Side-chain preferences of a nanobody designed against a plant lipid-transfer protein

The target was a non-specific lipid-transfer protein from Malvoideae: MFKLINILTILVLLTFSSEIADAAPPCQEVIVSITPCLSFIKGQPDPAPGCCSGAKGLAKQANTKLDRQGICECLKGVLPKIGPYDPKRFPLIAQKCGINTLIPPISATTDCTKV

The starting binder was a nanobody (VHH): QVQLVETGGGLVQPGGSLRLSCTASGFTLRDNIVRWVRQAPGKGLEWLSGIVPGRDVTTYADSVKGRFTISRDNAKNTLYLQMNSLQPDDTAVYFCAALILNPKDGGKPYSKKDYWGQGTQVTVSS

Modelled complex:
């Protein structure tokens, strides 16, 4: 009885991720949007063409904390799979592209609940 | 069922070339993050090269840049790694890996699954 109730509670929590959000875009769309920025976060001195428009598009879709957390979790999980990069260059995208939203460093240790 | 199968490994002399293939089933390579990773004896995993969907941007680790070329044949759902100018330090098990990106469609934000092939051995030795 007690363990079965705990299992059901855990299963309900796992299915309670999000019901209706005017939401962060799918992770595939997040990655496609920042793809022009990849050379910059890997060390090139300036963002490639399309980086700023992609980053601005994502910033417009990050209206709630849940949206920002979703984008953060997407990047945190995907960026290590596309090779070495510098997490500290993410804030520099905002600076170089004129984005008013603070973008934190994104690394494997970033706490996405604080974005 | 998602499956990745690498072929094309073998024994080659220094300076030689090999072409690795990775055939995917159960998903399309075109739409997902795909990459080659190797593990030399007694060492950790080393990311070599990858393709990002949508723009087909390819990137390379410094250790293989200029010698290795990643490519993909969407009609055959197959990822390739052309390896030239091989040296003994390139001796490793080579893995194909795909990170499958789910669209937002069921209440779970950004679910992702990472799949690996079994690996293929490349040995560069005189």

The site was a mostly helical surface of the target, where hydrophobic residues such as Val78 and Ile82 lay among polar ones, including Gln28, Thr35 and Lys81. The nanobody met it with its three binding loops (CDR1 to CDR3) and framework Trp47. Residues are numbered sequentially along each chain, not by an antibody scheme. However plausible they seem, the structures and binding effects described here were computed and never measured. Each variant was made from, and compared with, the best design so far, termed the parent.

Glutamate in place of Arg35, in CDR1, was predicted to be strongly deleterious. The arginine had rested against the target's Lys81 despite their shared positive charge. An acid might have seemed the better partner for a lysine, yet the variant could not be placed reliably on the target.

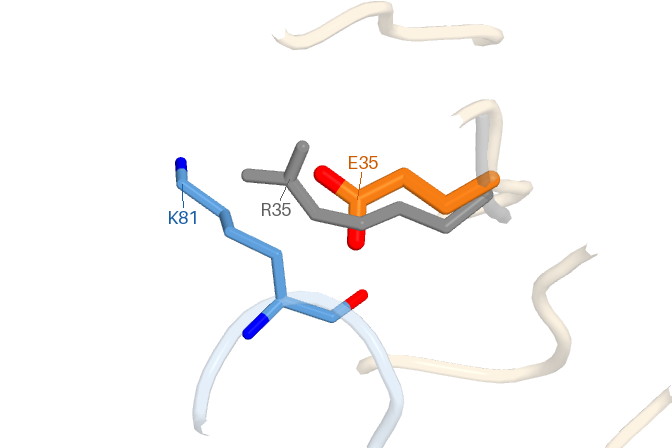
Glutamate (orange) in place of binder Arg35 (gray), with target Lys81 in blue. Only one of the repeated predictions is pictured each time, with dashes for its possible hydrogen bonds; the text goes by what most predictions agree on, which may be fewer bonds.

Leucine in place of Arg35 was also predicted to be highly deleterious. It removed the like charge beside target Lys81, but no dependable complex emerged. Arginine's packing, or its role within the nanobody, perhaps outweighed any repulsion.

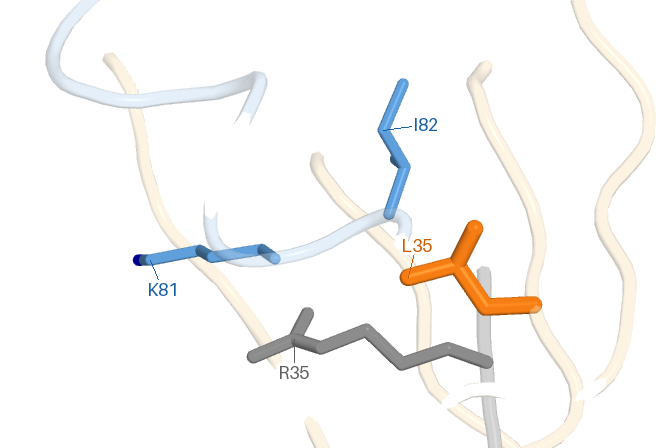
Leucine in place of Arg35, with target Lys81 and Ile82.

For tyrosine in place of Thr59, in CDR2, the prediction was neutral. The ring kept threonine's contact with target Lys42 and also reached Leu38, but the added surface brought no evident advantage, and threonine stayed.

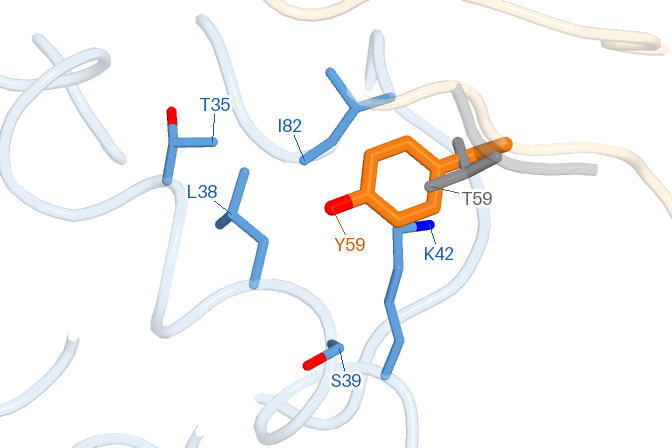
Tyrosine in place of Thr59, with target Leu38 and Lys42.

Threonine in place of Arg55, in CDR2, was likewise predicted to be neutral. Arginine had lain against target Thr35 and Pro36, whereas threonine only grazed Val32 and Thr35. Gains elsewhere, including a hydrogen bond from binder Thr59 to the backbone of target Ile82, may have compensated. The parent was retained.

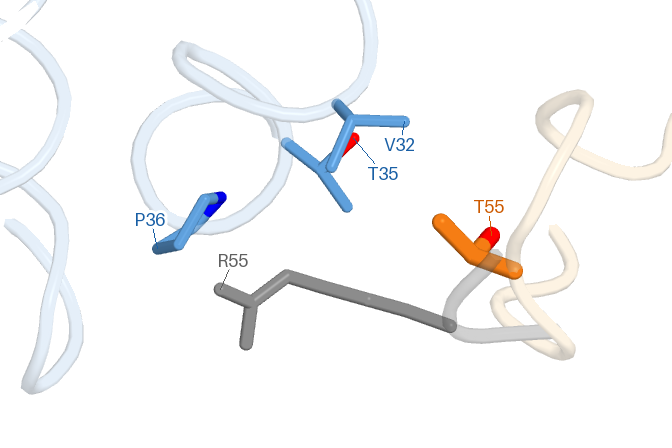
Threonine in place of Arg55, with target Val32, Thr35 and Pro36.

Tyrosine in place of Leu101, in CDR3, had a deleterious predicted effect. It exchanged leucine's contact with target Gln28 for contacts with Cys27 and Val78. Meanwhile, binder Tyr110 lost its packing against target Ala24 and Cys27 and its hydrogen bond to the Pro25 backbone, suggesting that the new ring was accommodated at another residue's expense.

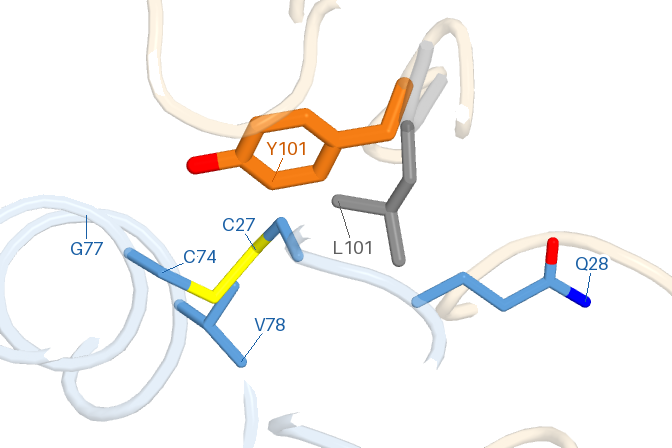
Tyrosine in place of Leu101, with target Cys27, Gln28 and Val78.

With glutamine in place of Asp114, in CDR3, the prediction was strongly deleterious. Aspartate had formed a salt bridge with target Lys81, which an uncharged amide cannot reproduce. The variant had no well-defined binding mode, consistent with that charge pair anchoring the loop.

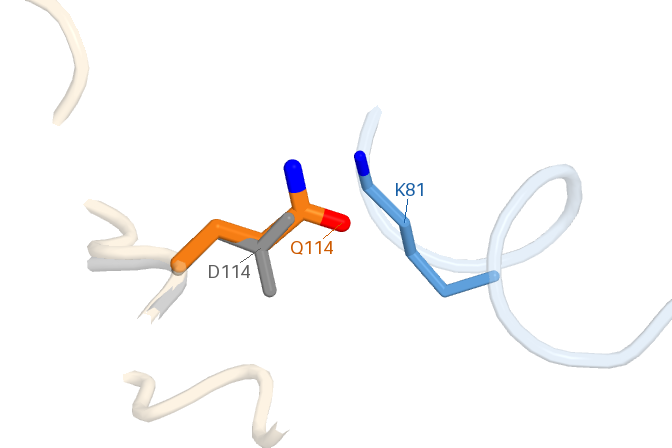
Glutamine in place of Asp114, overlaid on the parent's pose, with target Lys81.

Histidine in place of Leu101 was predicted to be severely deleterious. Leucine had leaned on target Gln28, but with histidine the nanobody's placement became uncertain. A rigid, more polar ring was apparently a poor substitute for an aliphatic side chain.

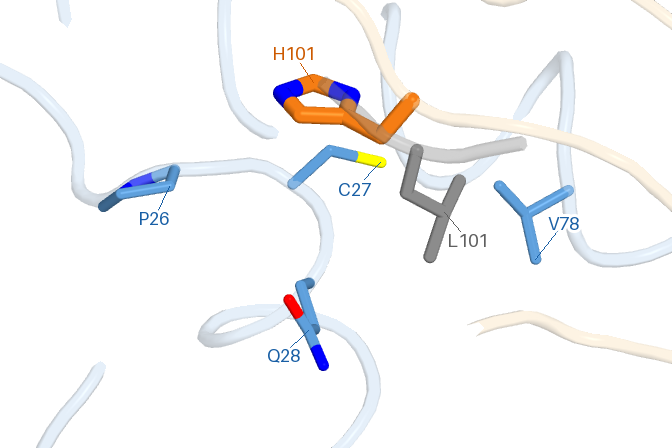
Histidine in place of Leu101, overlaid on the parent's pose, with target Cys27, Gln28 and Val78.

Leucine in place of Gly54, in CDR2, was predicted to be beneficial, and this variant became the parent. Glycine had scarcely reached target Val32, whereas leucine settled against it, probably covering exposed hydrophobic surface. Binder Pro53 also gained contact with target Ile31, as did binder Leu101 with target Cys27.

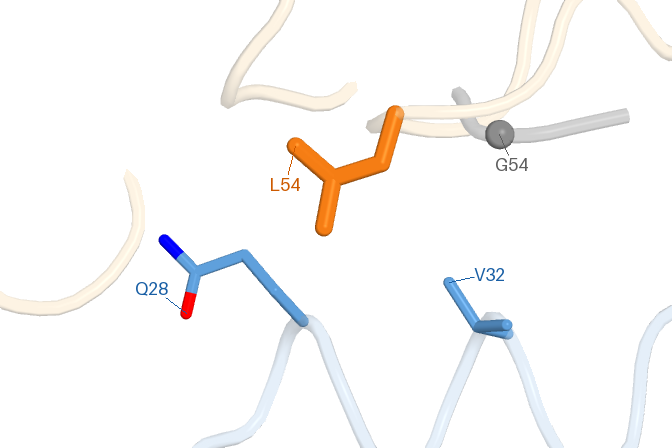
Leucine in place of Gly54, with target Gln28 and Val32.

Isoleucine in place of Leu99, in CDR3, gave a strongly deleterious prediction. In the new parent, leucine touched both Val78 and Lys81 of the target, but isoleucine kept only Lys81. Since the two are isomers, the cost probably arose from shape, with a branch nearer the backbone fitting this surface poorly.

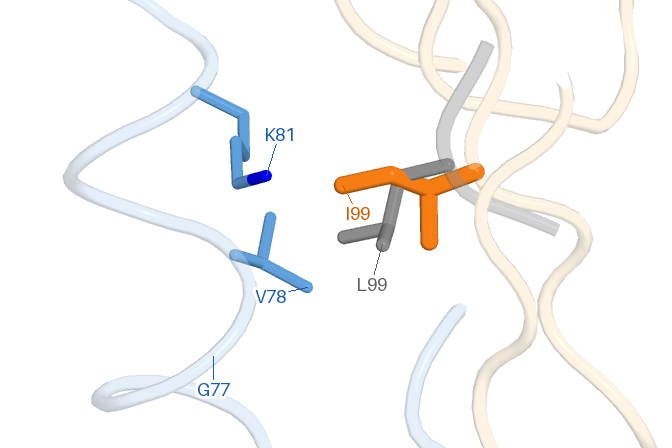
Isoleucine in place of Leu99, with target Gly77, Val78 and Lys81.

Tryptophan in place of Tyr110, in CDR3, was predicted to be beneficial and was carried forward. The parent's tyrosine lay against target Ala24 and Gly70. The larger indole kept both and extended to Leu66, Gln69 and Glu73, and this broader coverage of the helix plausibly explained the gain.

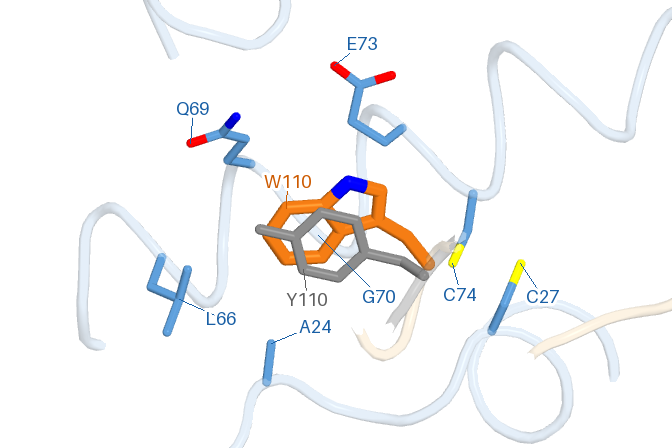
Tryptophan in place of Tyr110, with target Ala24, Leu66, Gln69, Gly70 and Glu73.

For valine in place of Ile33, in CDR1, the predicted effect was beneficial, and the change joined the parent. The shorter side chain kept target Val78 but gave up Ile82, while binder Arg55 gained contact with target Val32. These contacts alone did not explain the improvement.

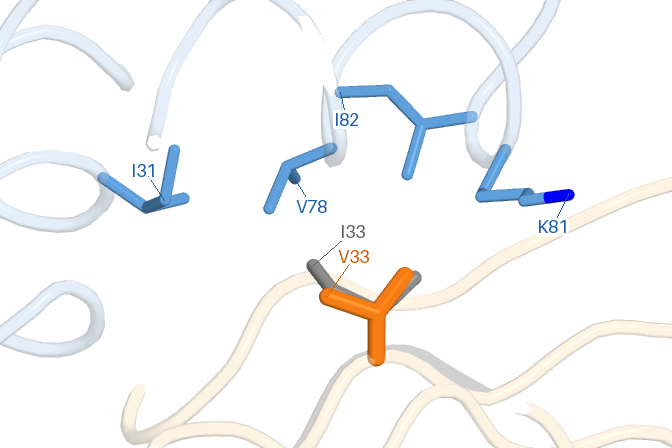
Valine in place of Ile33, with target Ile31, Val78, Lys81 and Ile82.

Isoleucine in place of Pro109, in CDR3, was predicted to be deleterious. Proline had sat against target Ala24, whereas isoleucine found no lasting partner, and the adjacent Trp110 lost contact with target Gln69. Proline's restricted backbone may have helped to position the tryptophan.

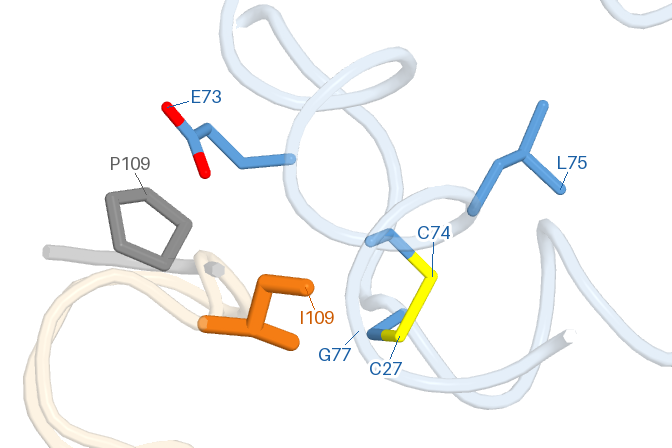
Isoleucine in place of Pro109, with the parent overlaid on the variant's pose and target Cys27, Glu73 and Cys74 shown.

Aspartate in place of Arg35 was strongly deleterious in the prediction. Where arginine had packed against target Lys81, the short acid yielded no trustworthy arrangement. With glutamate and leucine faring similarly, the position seemed to need something particular to arginine, though the contacts did not reveal what.

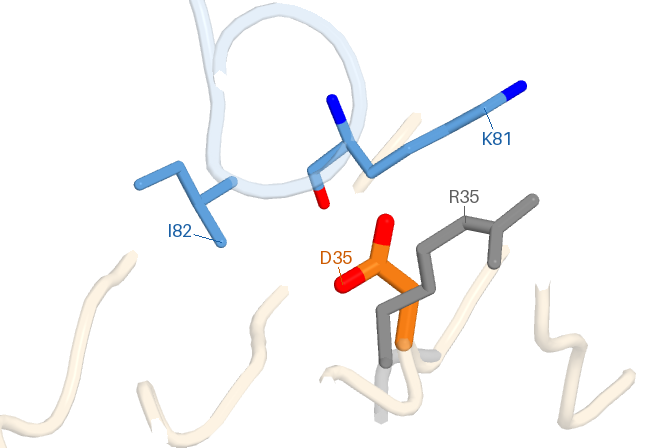
Aspartate in place of Arg35, overlaid on the parent's pose, with target Lys81 and Ile82.

Serine in place of Leu101 was predicted to be highly deleterious. The small polar side chain lost leucine's contacts with target Cys27 and Gln28. Binder Lys112 also lost its hydrogen bond to the backbone of target Glu73 and its packing against Gly77. Taken with tyrosine and histidine, this suggested a need for a medium-sized aliphatic residue.

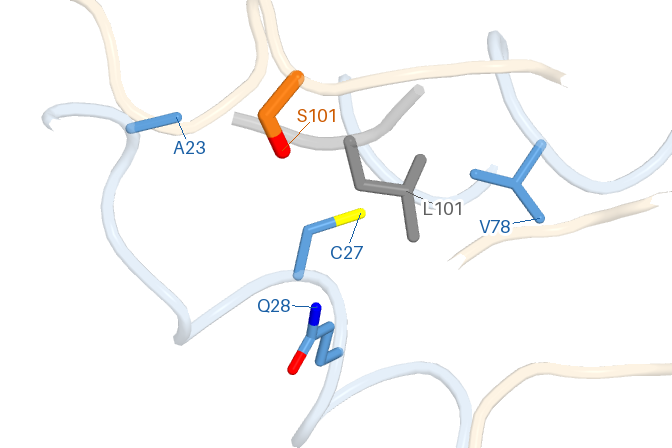
Serine in place of Leu101, with target Cys27, Gln28 and Val78.

With phenylalanine in place of Trp110, the prediction was deleterious. The smaller ring still met target Leu66, Gln69, Gly70 and Glu73 but no longer reached Ala24. Tryptophan's advantage may therefore have lain in spanning both the helix and that loop residue.

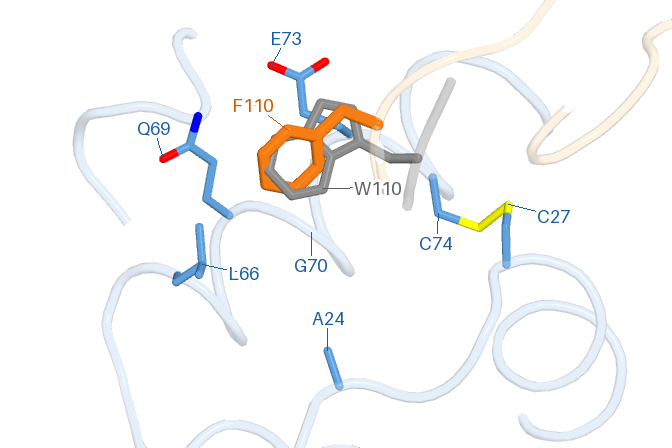
Phenylalanine in place of Trp110, with target Ala24, Leu66, Gln69, Gly70 and Glu73.

Leucine in place of Trp110 was also predicted to be deleterious. It maintained none of the indole's contacts with the target, so hydrophobicity without a broad ring appeared insufficient here.

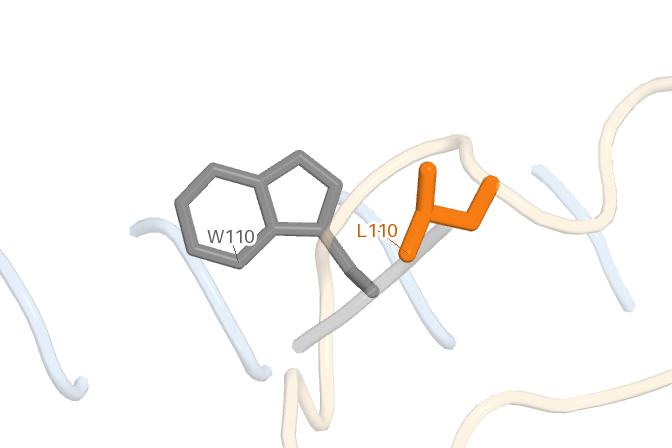
Leucine in place of Trp110, with the parent overlaid on the variant's pose.

Tryptophan in place of Pro53, in CDR2, had a severely deleterious predicted effect. Proline had fitted against target Gln28 and Ile31, whereas the variant could not be positioned with confidence. Excess bulk or the loss of proline's constraint on the loop could have been responsible.

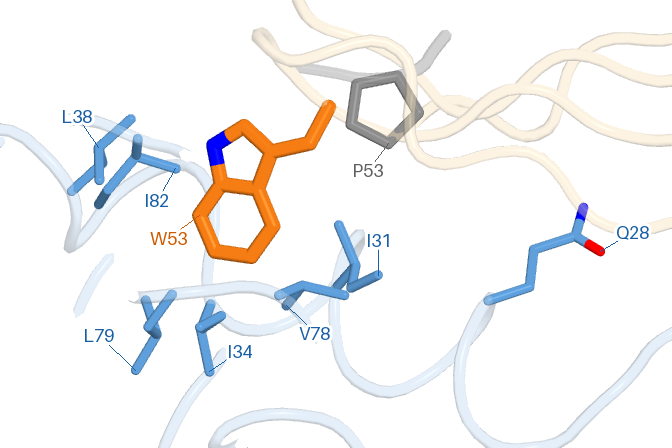
Tryptophan in place of Pro53, with target Gln28, Ile31, Val78 and Ile82.

The best design overall carried valine in place of Ile33, leucine in place of Gly54 and tryptophan in place of Tyr110. Together, these changes were predicted to be strongly beneficial relative to the start.

Its sequence was: QVQLVETGGGLVQPGGSLRLSCTASGFTLRDNVVRWVRQAPGKGLEWLSGIVPLRDVTTYADSVKGRFTISRDNAKNTLYLQMNSLQPDDTAVYFCAALILNPKDGGKPWSKKDYWGQGTQVTVSS

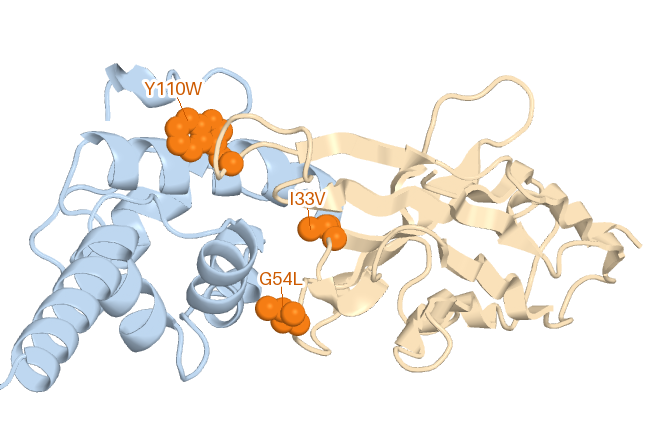
The final complex, with the target pale blue, the binder pale orange and the side chains that differ from the start as orange spheres.

The predictions favored closely fitted nonpolar side chains against this target. These were leucine at binder position 54 against target Val32, leucine at 99 and valine at 33 against Val78, leucine at 101 against Cys27 and Gln28, and a broad tryptophan at 110 reaching from Ala24 to the helix around Gly70. Around target Lys81, they favored keeping both the binder's Asp114, with its salt bridge, and Arg35, despite its like charge. Framework Trp47 also hydrogen-bonded to that lysine's backbone, although its contribution was not tested.

Binder positions 55 and 59 each tolerated the one alternative tried, without predicted gain. Elsewhere, the predictions argued against replacing Arg35 merely to relieve a charge mismatch, neutralizing Asp114, exchanging Pro53 or Pro109 for bulkier residues, shifting the branch of Leu99, putting a ring or a small polar group at 101, or shrinking Trp110.